# Fitting a helical minibinder to a PPC domain

How can a small helical protein grip a surface made largely of strands and loops? On this PPC domain-containing protein, exposed backbone groups need hydrogen-bond partners, nonpolar side chains need cover, and lysines and acidic residues lie among them. A binder must compensate for the water it displaces from each.

Target: MVTGMFSLGRTYLFRVPEGEELLTYIKNFCKKEGIETAIINGIGTLKNPKIGYFLEEKKEYKVIPLKGSYELISLIGNVSLKDGEPFVHAHVSLGNEEGIVFGGHLVEGEVFVAEIFLQELKGEKIERKPTKYGLALWEELKL

Starting binder, 80 residues: MSSRRYSEAEIDELVRRLLRLADNLGISAEGFDRMAASEGKDPAVRGHYEAIKAVLPELDDPEVAREVFERARRIIEARQ

In silico complex, binder last:
């Protein structure tokens, strides 16, 4: 089932300033611009990022801190609404100085440099709703 | 009440960090409320509660955790 049908809205290409927390900056950017739905990607360098993995069998969320500086080889994600505000859902590939790659759900990361492409999508808004797992997930979109 | 290990400003910063972490993990307002109200004993959200404490070890102190979570809970409720 299609969650929604969209047309293209505004397009942004921007740099996140050094020292910012990446997800918070993008969320605040969306709030300021009135962006409710978007696709995003990015590259850069993050300091001390944290990635997450949901251990389904244990019902336990594992957070993996990565000490030091990492190449943000890829950020792939989207923006939708959670509790009435923009929510940035992003997965990343992070390379260390030896070229070893770690990946997961981005939990937080301090920016050294981050260059973000954001494409606003115009249409019926996508809202994340509470689930029995305490997480907010997309539900069926009515067209 | 027991003596306080942290200043008001340090508690405020922990609250801000908690709110950011919970949001970035995709925890719903209802999921957060369940974590705070049960003090992490609700099996459906216990894993989220433990993951948060692993990132914010100050919350291993039960009195600190109770205060920080309750303040965060009220902020989230006010946004609804």
């Amino acid at each position: 089932m299609v969650t929604g049908m969209f047309s293209l809205g505004r397009t942004y290409l921007f740099r996140v300033p050094e020292g910012e927390e990446l997800l918070t900056y993008i969320k605040n950017f969306c709030k300021k611009e009135g962006i409710e739905t978007a696709i995003i990607n990015g590259i850069g360098t993050l300091k001390n990022p944290k990635i997450g993995y949901f251990l389904e069998e244990k019902k336990e969320y594992k957070v993996i801190p990565l000490k030091g500086s990492y190449e943000l080889i890829s950020l792939i994600g989207n923006v939708s609404l959670k509790d009435g505000e923009p929510f940035v859902h992003a997965h990343v590939s992070l390379g260390n100085e030896e070229g070893i790659v770690f990946g997961g759900h981005l939990v937080e990361g301090e920016v050294f440099v981050a260059e973000i492409f954001l494409q606003e999508l115009k249409g019926e808004k996508i809202e994340r709703k509470p689930t029995k797992y305490g997480l907010a997930l997309w539900e069926e979109l009515k067209l | 009440m027991s003596s306080r290990r942290y200043s008001e400003a340090e508690i405020d910063e922990l609250v801000r960090r908690l709110l950011r972490l919970a949001d970035n993990l995709g925890i719903s307002a209802e999921g957060f409320d369940r974590m705070a109200a049960s003090e992490g004993k609700d099996p459906a959200v216990r894993g989220h509660y433990e993951a948060i404490k692993a990132v914010l070890p100050e919350l291993d102190d039960p009195e600190v955790a109770r205060e920080v979570f309750e303040r965060a809970r009220r902020i989230i409720e006010a946004r609804q």

Every structure and binding outcome here comes from computation, and none from measurement.

## A44D

Binder A44, in the loop before helix 3, grazes target K132 and Y133. We need a binder at least as good as the starting design. Is A44D predicted to clear that bar?

Result: Yes, and it surpasses it, so D44 is kept. The contacts stay marginal and do not explain the gain. Aspartate may cap the helix or benefit from the nearby lysine's charge.

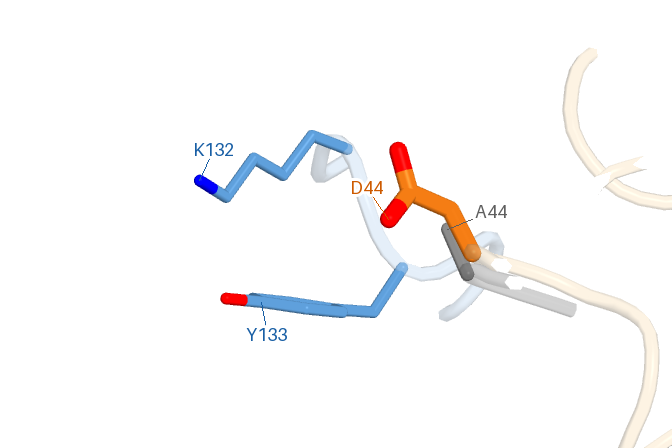
A44D beside target K132 and Y133, with the old side chain gray, the new one orange and target residues blue. Each close-up shows one of several predicted models, with close polar atoms joined by dashes; the text counts only contacts that most of the models share.

## A51S

Binder A51, in helix 3, lies at the edge of contact with target Y61. Is predicted binding enhanced by A51S?

Result: No, it is essentially unaltered, and the mutation is set aside. Serine hydrogen-bonds to the Y61 backbone, perhaps only repaying the cost of shedding water.

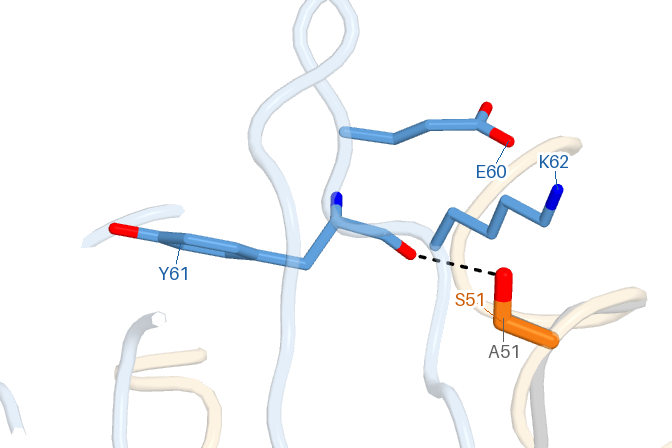
A51S with target E60, Y61 and K62.

## G47F

Binder G47, in helix 3, brushes target E60. Compare G47F with the best design so far: which is predicted to bind more tightly?

Result: The best design so far, by a wide margin. The mutant cannot be placed reliably on the target. Probably the helix passes too close here to admit a ring.

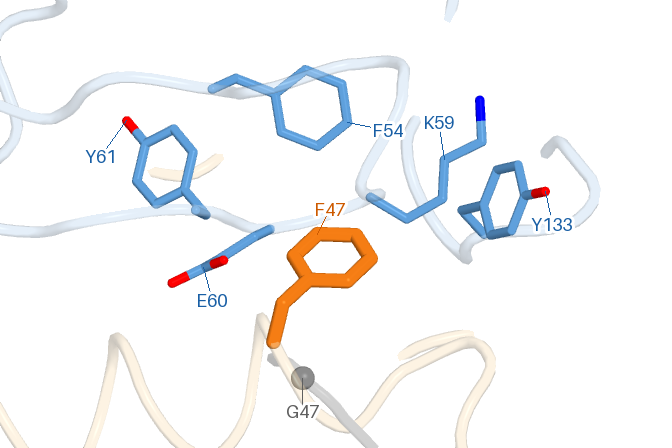
G47F with target F54, K59, E60, Y61 and Y133.

## N24S and A51S

Binder N24, in helix 1, rests against target L23 and V107 and hydrogen-bonds to H105 and the V107 backbone. A51 still skims target Y61. Is N24S with A51S expected to equal the best design so far?

Result: Yes, it exceeds it, and both mutations are kept. S24 gives up L23 but retains both hydrogen bonds, while S51 bonds to the Y61 backbone. Since A51S alone was neutral, the gain may reflect a better fit of the smaller residue at 24, or cooperation between the two.

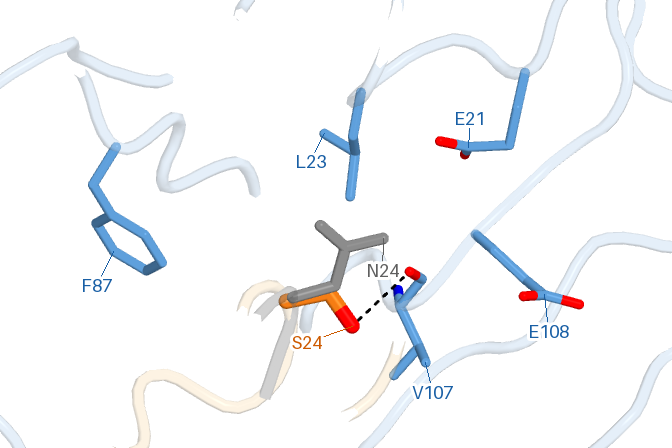
N24S with target E21, L23, F87, V107 and E108.

## L25V

Binder L25, in helix 1, nestles against target Y61 and V107. Does L25V enhance computed binding?

Result: No, it diminishes it, so leucine stays. Valine touches the same pair, but its shorter, beta-branched side chain probably fills the space less well and suits a helix less.

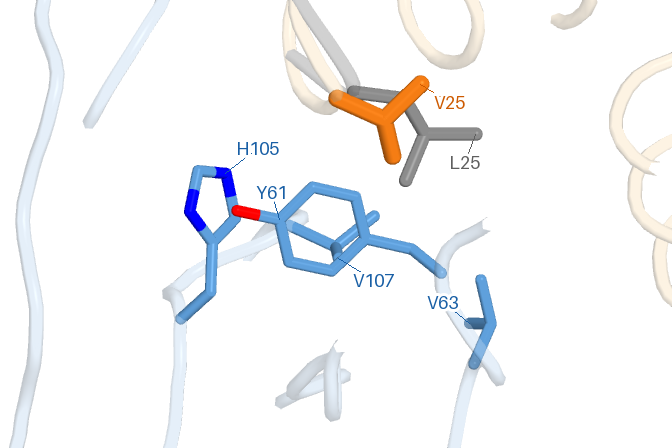
L25V with target Y61, V63, H105 and V107.

## R34W and D44F

Binder R34, in helix 2, hydrogen-bonds to the backbone of target K132, and D44 lightly touches K132 and Y133. Which is modelled to bind more tightly, the R34W and D44F mutant or the best design so far?

Result: The best design so far, and by a lot. No trustworthy complex emerges for the mutant. Two large aromatics may crowd this target loop, but we cannot apportion the blame.

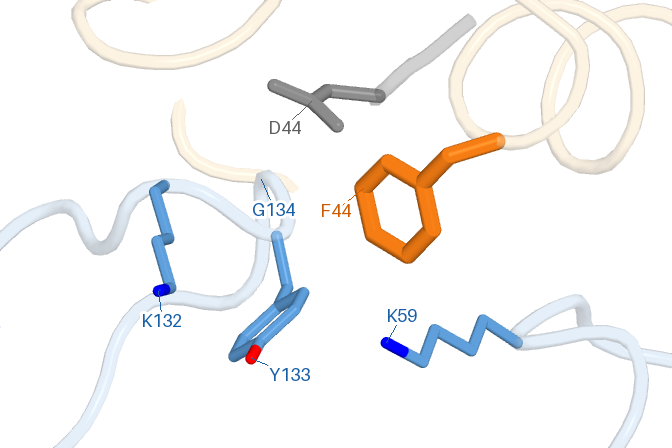
D44F with target K59, K132, Y133 and G134.

## H48M

Binder H48, in helix 3, hydrogen-bonds to the backbone of target Y133 and leans on L135. Does H48M meet our standard for predicted binding?

Result: Yes, it goes beyond it, and M48 is carried forward. The hydrogen bond disappears, but methionine contacts target F54, E60, Y61 and L135. A flexible, nonpolar chain probably suits this largely hydrophobic patch better than a polar ring.

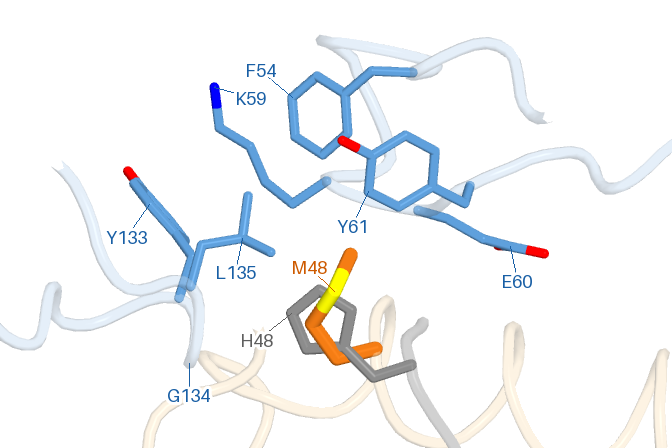
H48M with target F54, E60, Y61, Y133 and L135.

## S28N

Binder S28, in the loop after helix 1, touches target P130 and A136 and hydrogen-bonds to the G134 backbone through both backbone and side chain. Is binding expected to improve with S28N?

Result: No, it weakens, and serine remains. Asparagine reaches target K82 but loses the side-chain bond to G134. Binder A29 also loses packing against target D83, and M48 against E60. The short hydroxyl seems to fit this spot better.

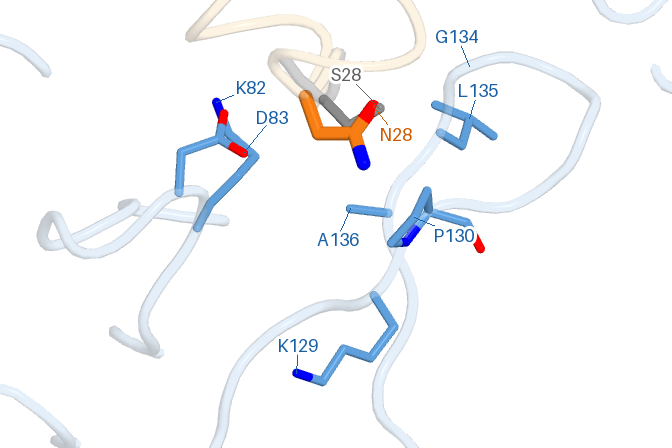
S28N with target K82, D83, P130, G134 and A136.

## D23E

Binder D23, in helix 1, forms salt bridges with target K27 and K82. Does the prediction prefer D23E or the best design so far?

Result: Neither; they look equivalent, so D23 stays. Glutamate keeps both bridges and adds packing against K27. The flexible lysines can presumably reach either acid.

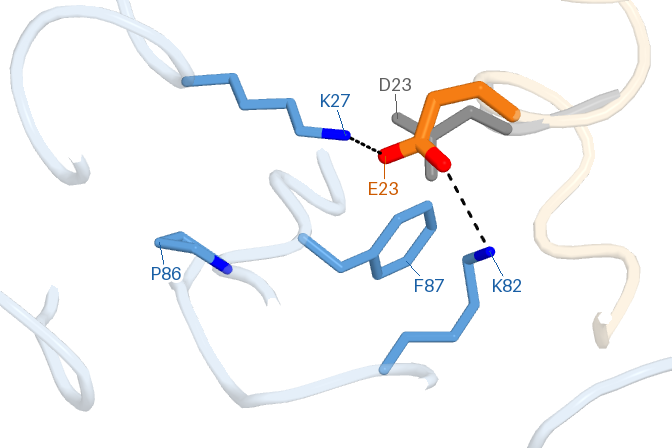
D23E with target K27, K82, P86 and F87.

## L21I

Binder L21, in helix 1, just reaches target V107. Is L21I predicted to be at least as good as the best design so far?

Result: Yes, it matches it, but is not adopted. Isoleucine meets target E108. Elsewhere, gains such as binder L25 against target V107 may offset losses such as M48 against F54 and E60.

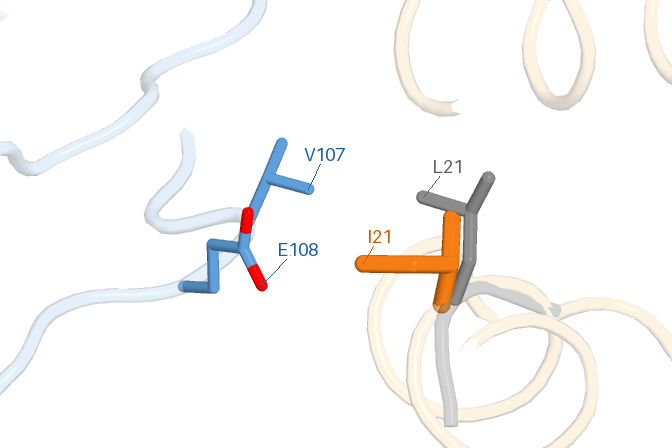
L21I with target V107 and E108.

## V55A

Binder V55, in helix 3, sits against target V63. Does V55A strengthen modelled binding?

Result: No, it is about the same, and valine is retained. Alanine still touches V63, which suggests that the extra methyl groups contribute little.

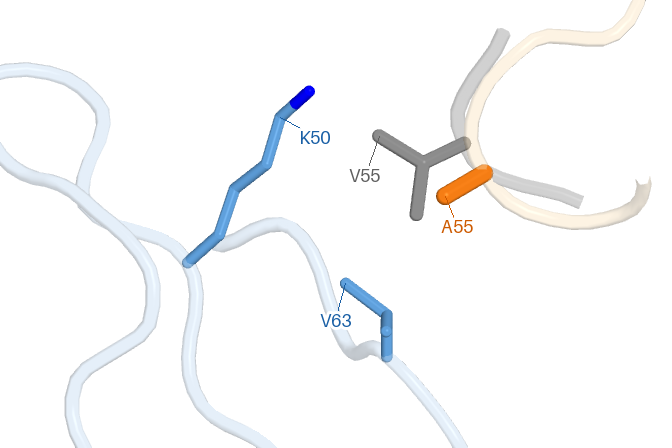
V55A with target K50 and V63.

## S24Q and V45A

Binder S24 hydrogen-bonds to target H105 and the V107 backbone and rests on V107. V45, early in helix 3, skirts target K132, Y133 and G134. Which should bind more tightly in the model, S24Q with V45A or the best design so far?

Result: The best design so far, so both mutations are dropped. Q24 keeps the H105 bond and reaches target L23 and T24, but loses V107. A45 has no lasting target contact. Either loss could be responsible.

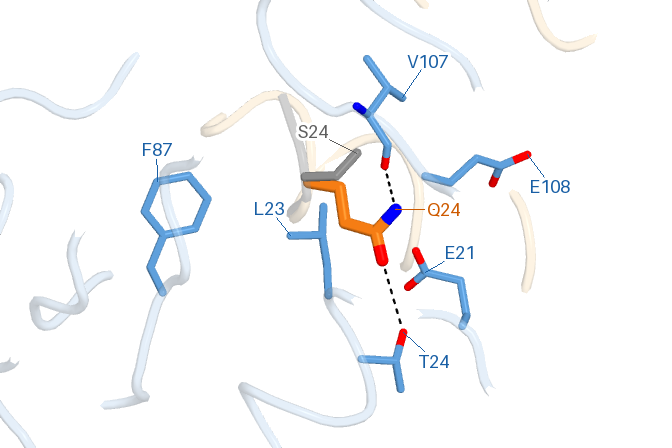
S24Q with target E21, L23, T24, V107 and E108.

## L21I and A29N

Binder L21 grazes target V107. A29, at the start of helix 2, lies against target D83 and hydrogen-bonds to it through the backbone. Does L21I with A29N clear the bar for predicted binding?

Result: Yes, with room to spare, and both are kept. I21 meets target E108, while N29 preserves alanine's contacts. L21I alone was neutral, so asparagine may help, alone or through the pairing, but the contacts do not show how.

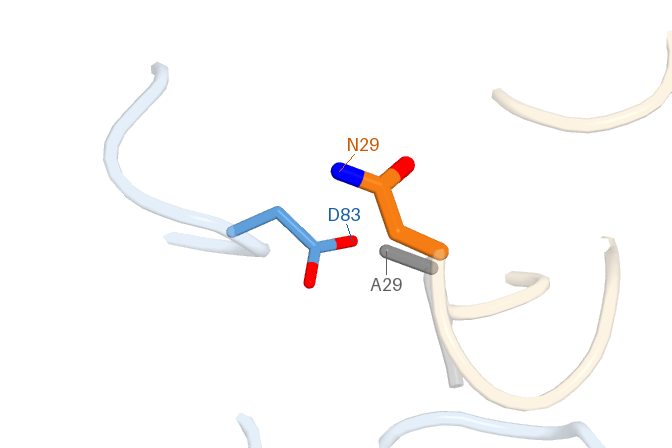
A29N with target D83.

## S7T and E30Q

Binder S7, in a loop, makes no sustained target contact, and E30, in helix 2, rests on target P130. Is computed binding enhanced by S7T with E30Q?

Result: No, it hardly changes, and neither is kept. T7 stays clear of the target and Q30 still touches P130, so the interface appears much as before.

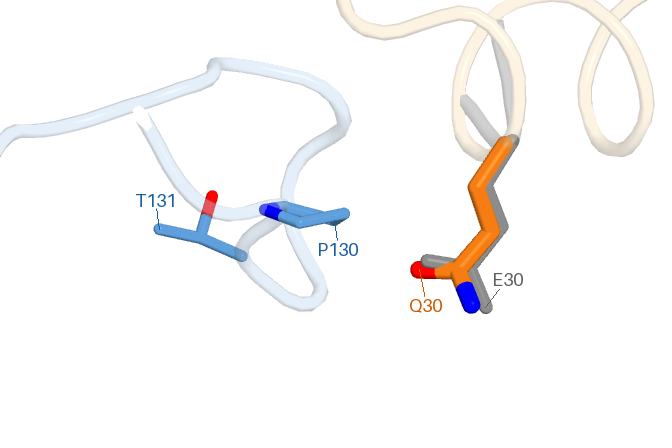
E30Q with target P130 and T131.

## E30Q

Now E30Q comes alone, removing the charge from the binder residue against target P130. Which has the tighter predicted binding, this mutant or the best design so far?

Result: They look alike, so E30 remains. Glutamine keeps the P130 contact, which probably depends more on shape than on charge.

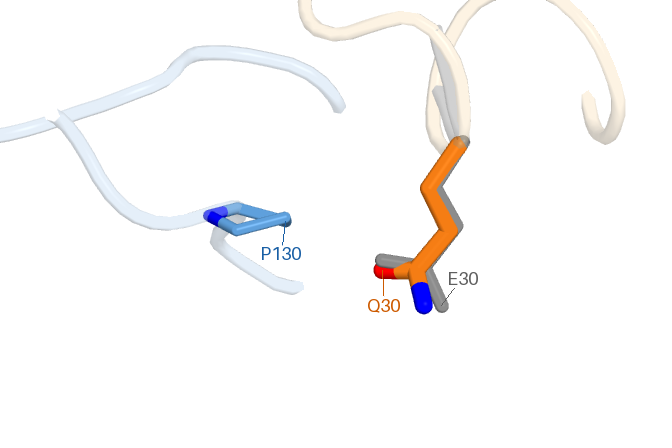
E30Q with target P130.

## V45P

Binder V45 now lies against target Y133. Is V45P predicted to hold its own against the best design so far?

Result: No, it falls far short and is discarded. Its position on the target is too uncertain to read contacts from. Proline's rigid ring and missing backbone NH may disturb the start of helix 3.

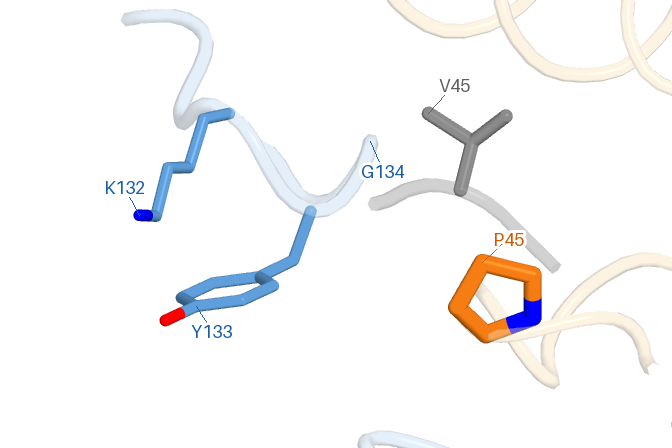
V45P laid onto the earlier design's pose, with target K132, Y133 and G134.

## The resulting design

The best design overall carries L21I, N24S, A29N, A44D, H48M and A51S. It is predicted to bind far better than the starting design, with a confidently modelled interface.

Final binder: MSSRRYSEAEIDELVRRLLRIADSLGISNEGFDRMAASEGKDPDVRGMYESIKAVLPELDDPEVAREVFERARRIIEARQ

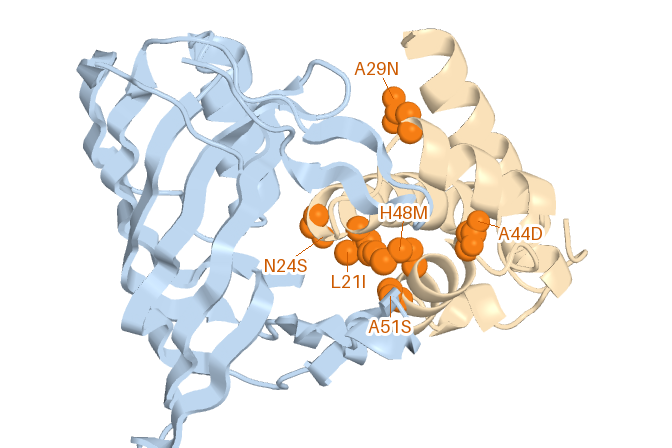
The whole final complex, with the target pale blue, the binder pale orange and the changed side chains as orange spheres.

## What does this target want?

The predictions favor nonpolar side chains around target Y61: leucine at binder position 25, reaching V107, and methionine at 48, reaching L135. They favor small polar residues along the target's exposed backbone, with serine at 28 beside G134 and, as a pair, serines at 24 and 51 beside V107 and Y61. Binder G26 adds a backbone bond to target A136.

Around that core, the models favor an acid of either length at binder position 23 for target K27 and K82, aspartate at 44 near K132, and I21 together with N29. Binder positions 7, 30 and 55 tolerate the modest changes tried.

The predictions disfavor shortening binder L25, enlarging S28, and combining Q24 with A45. They count most strongly against phenylalanine at 47, proline at 45, and paired aromatics at 34 and 44, all where the binder approaches target E60 or the K132–Y133 loop.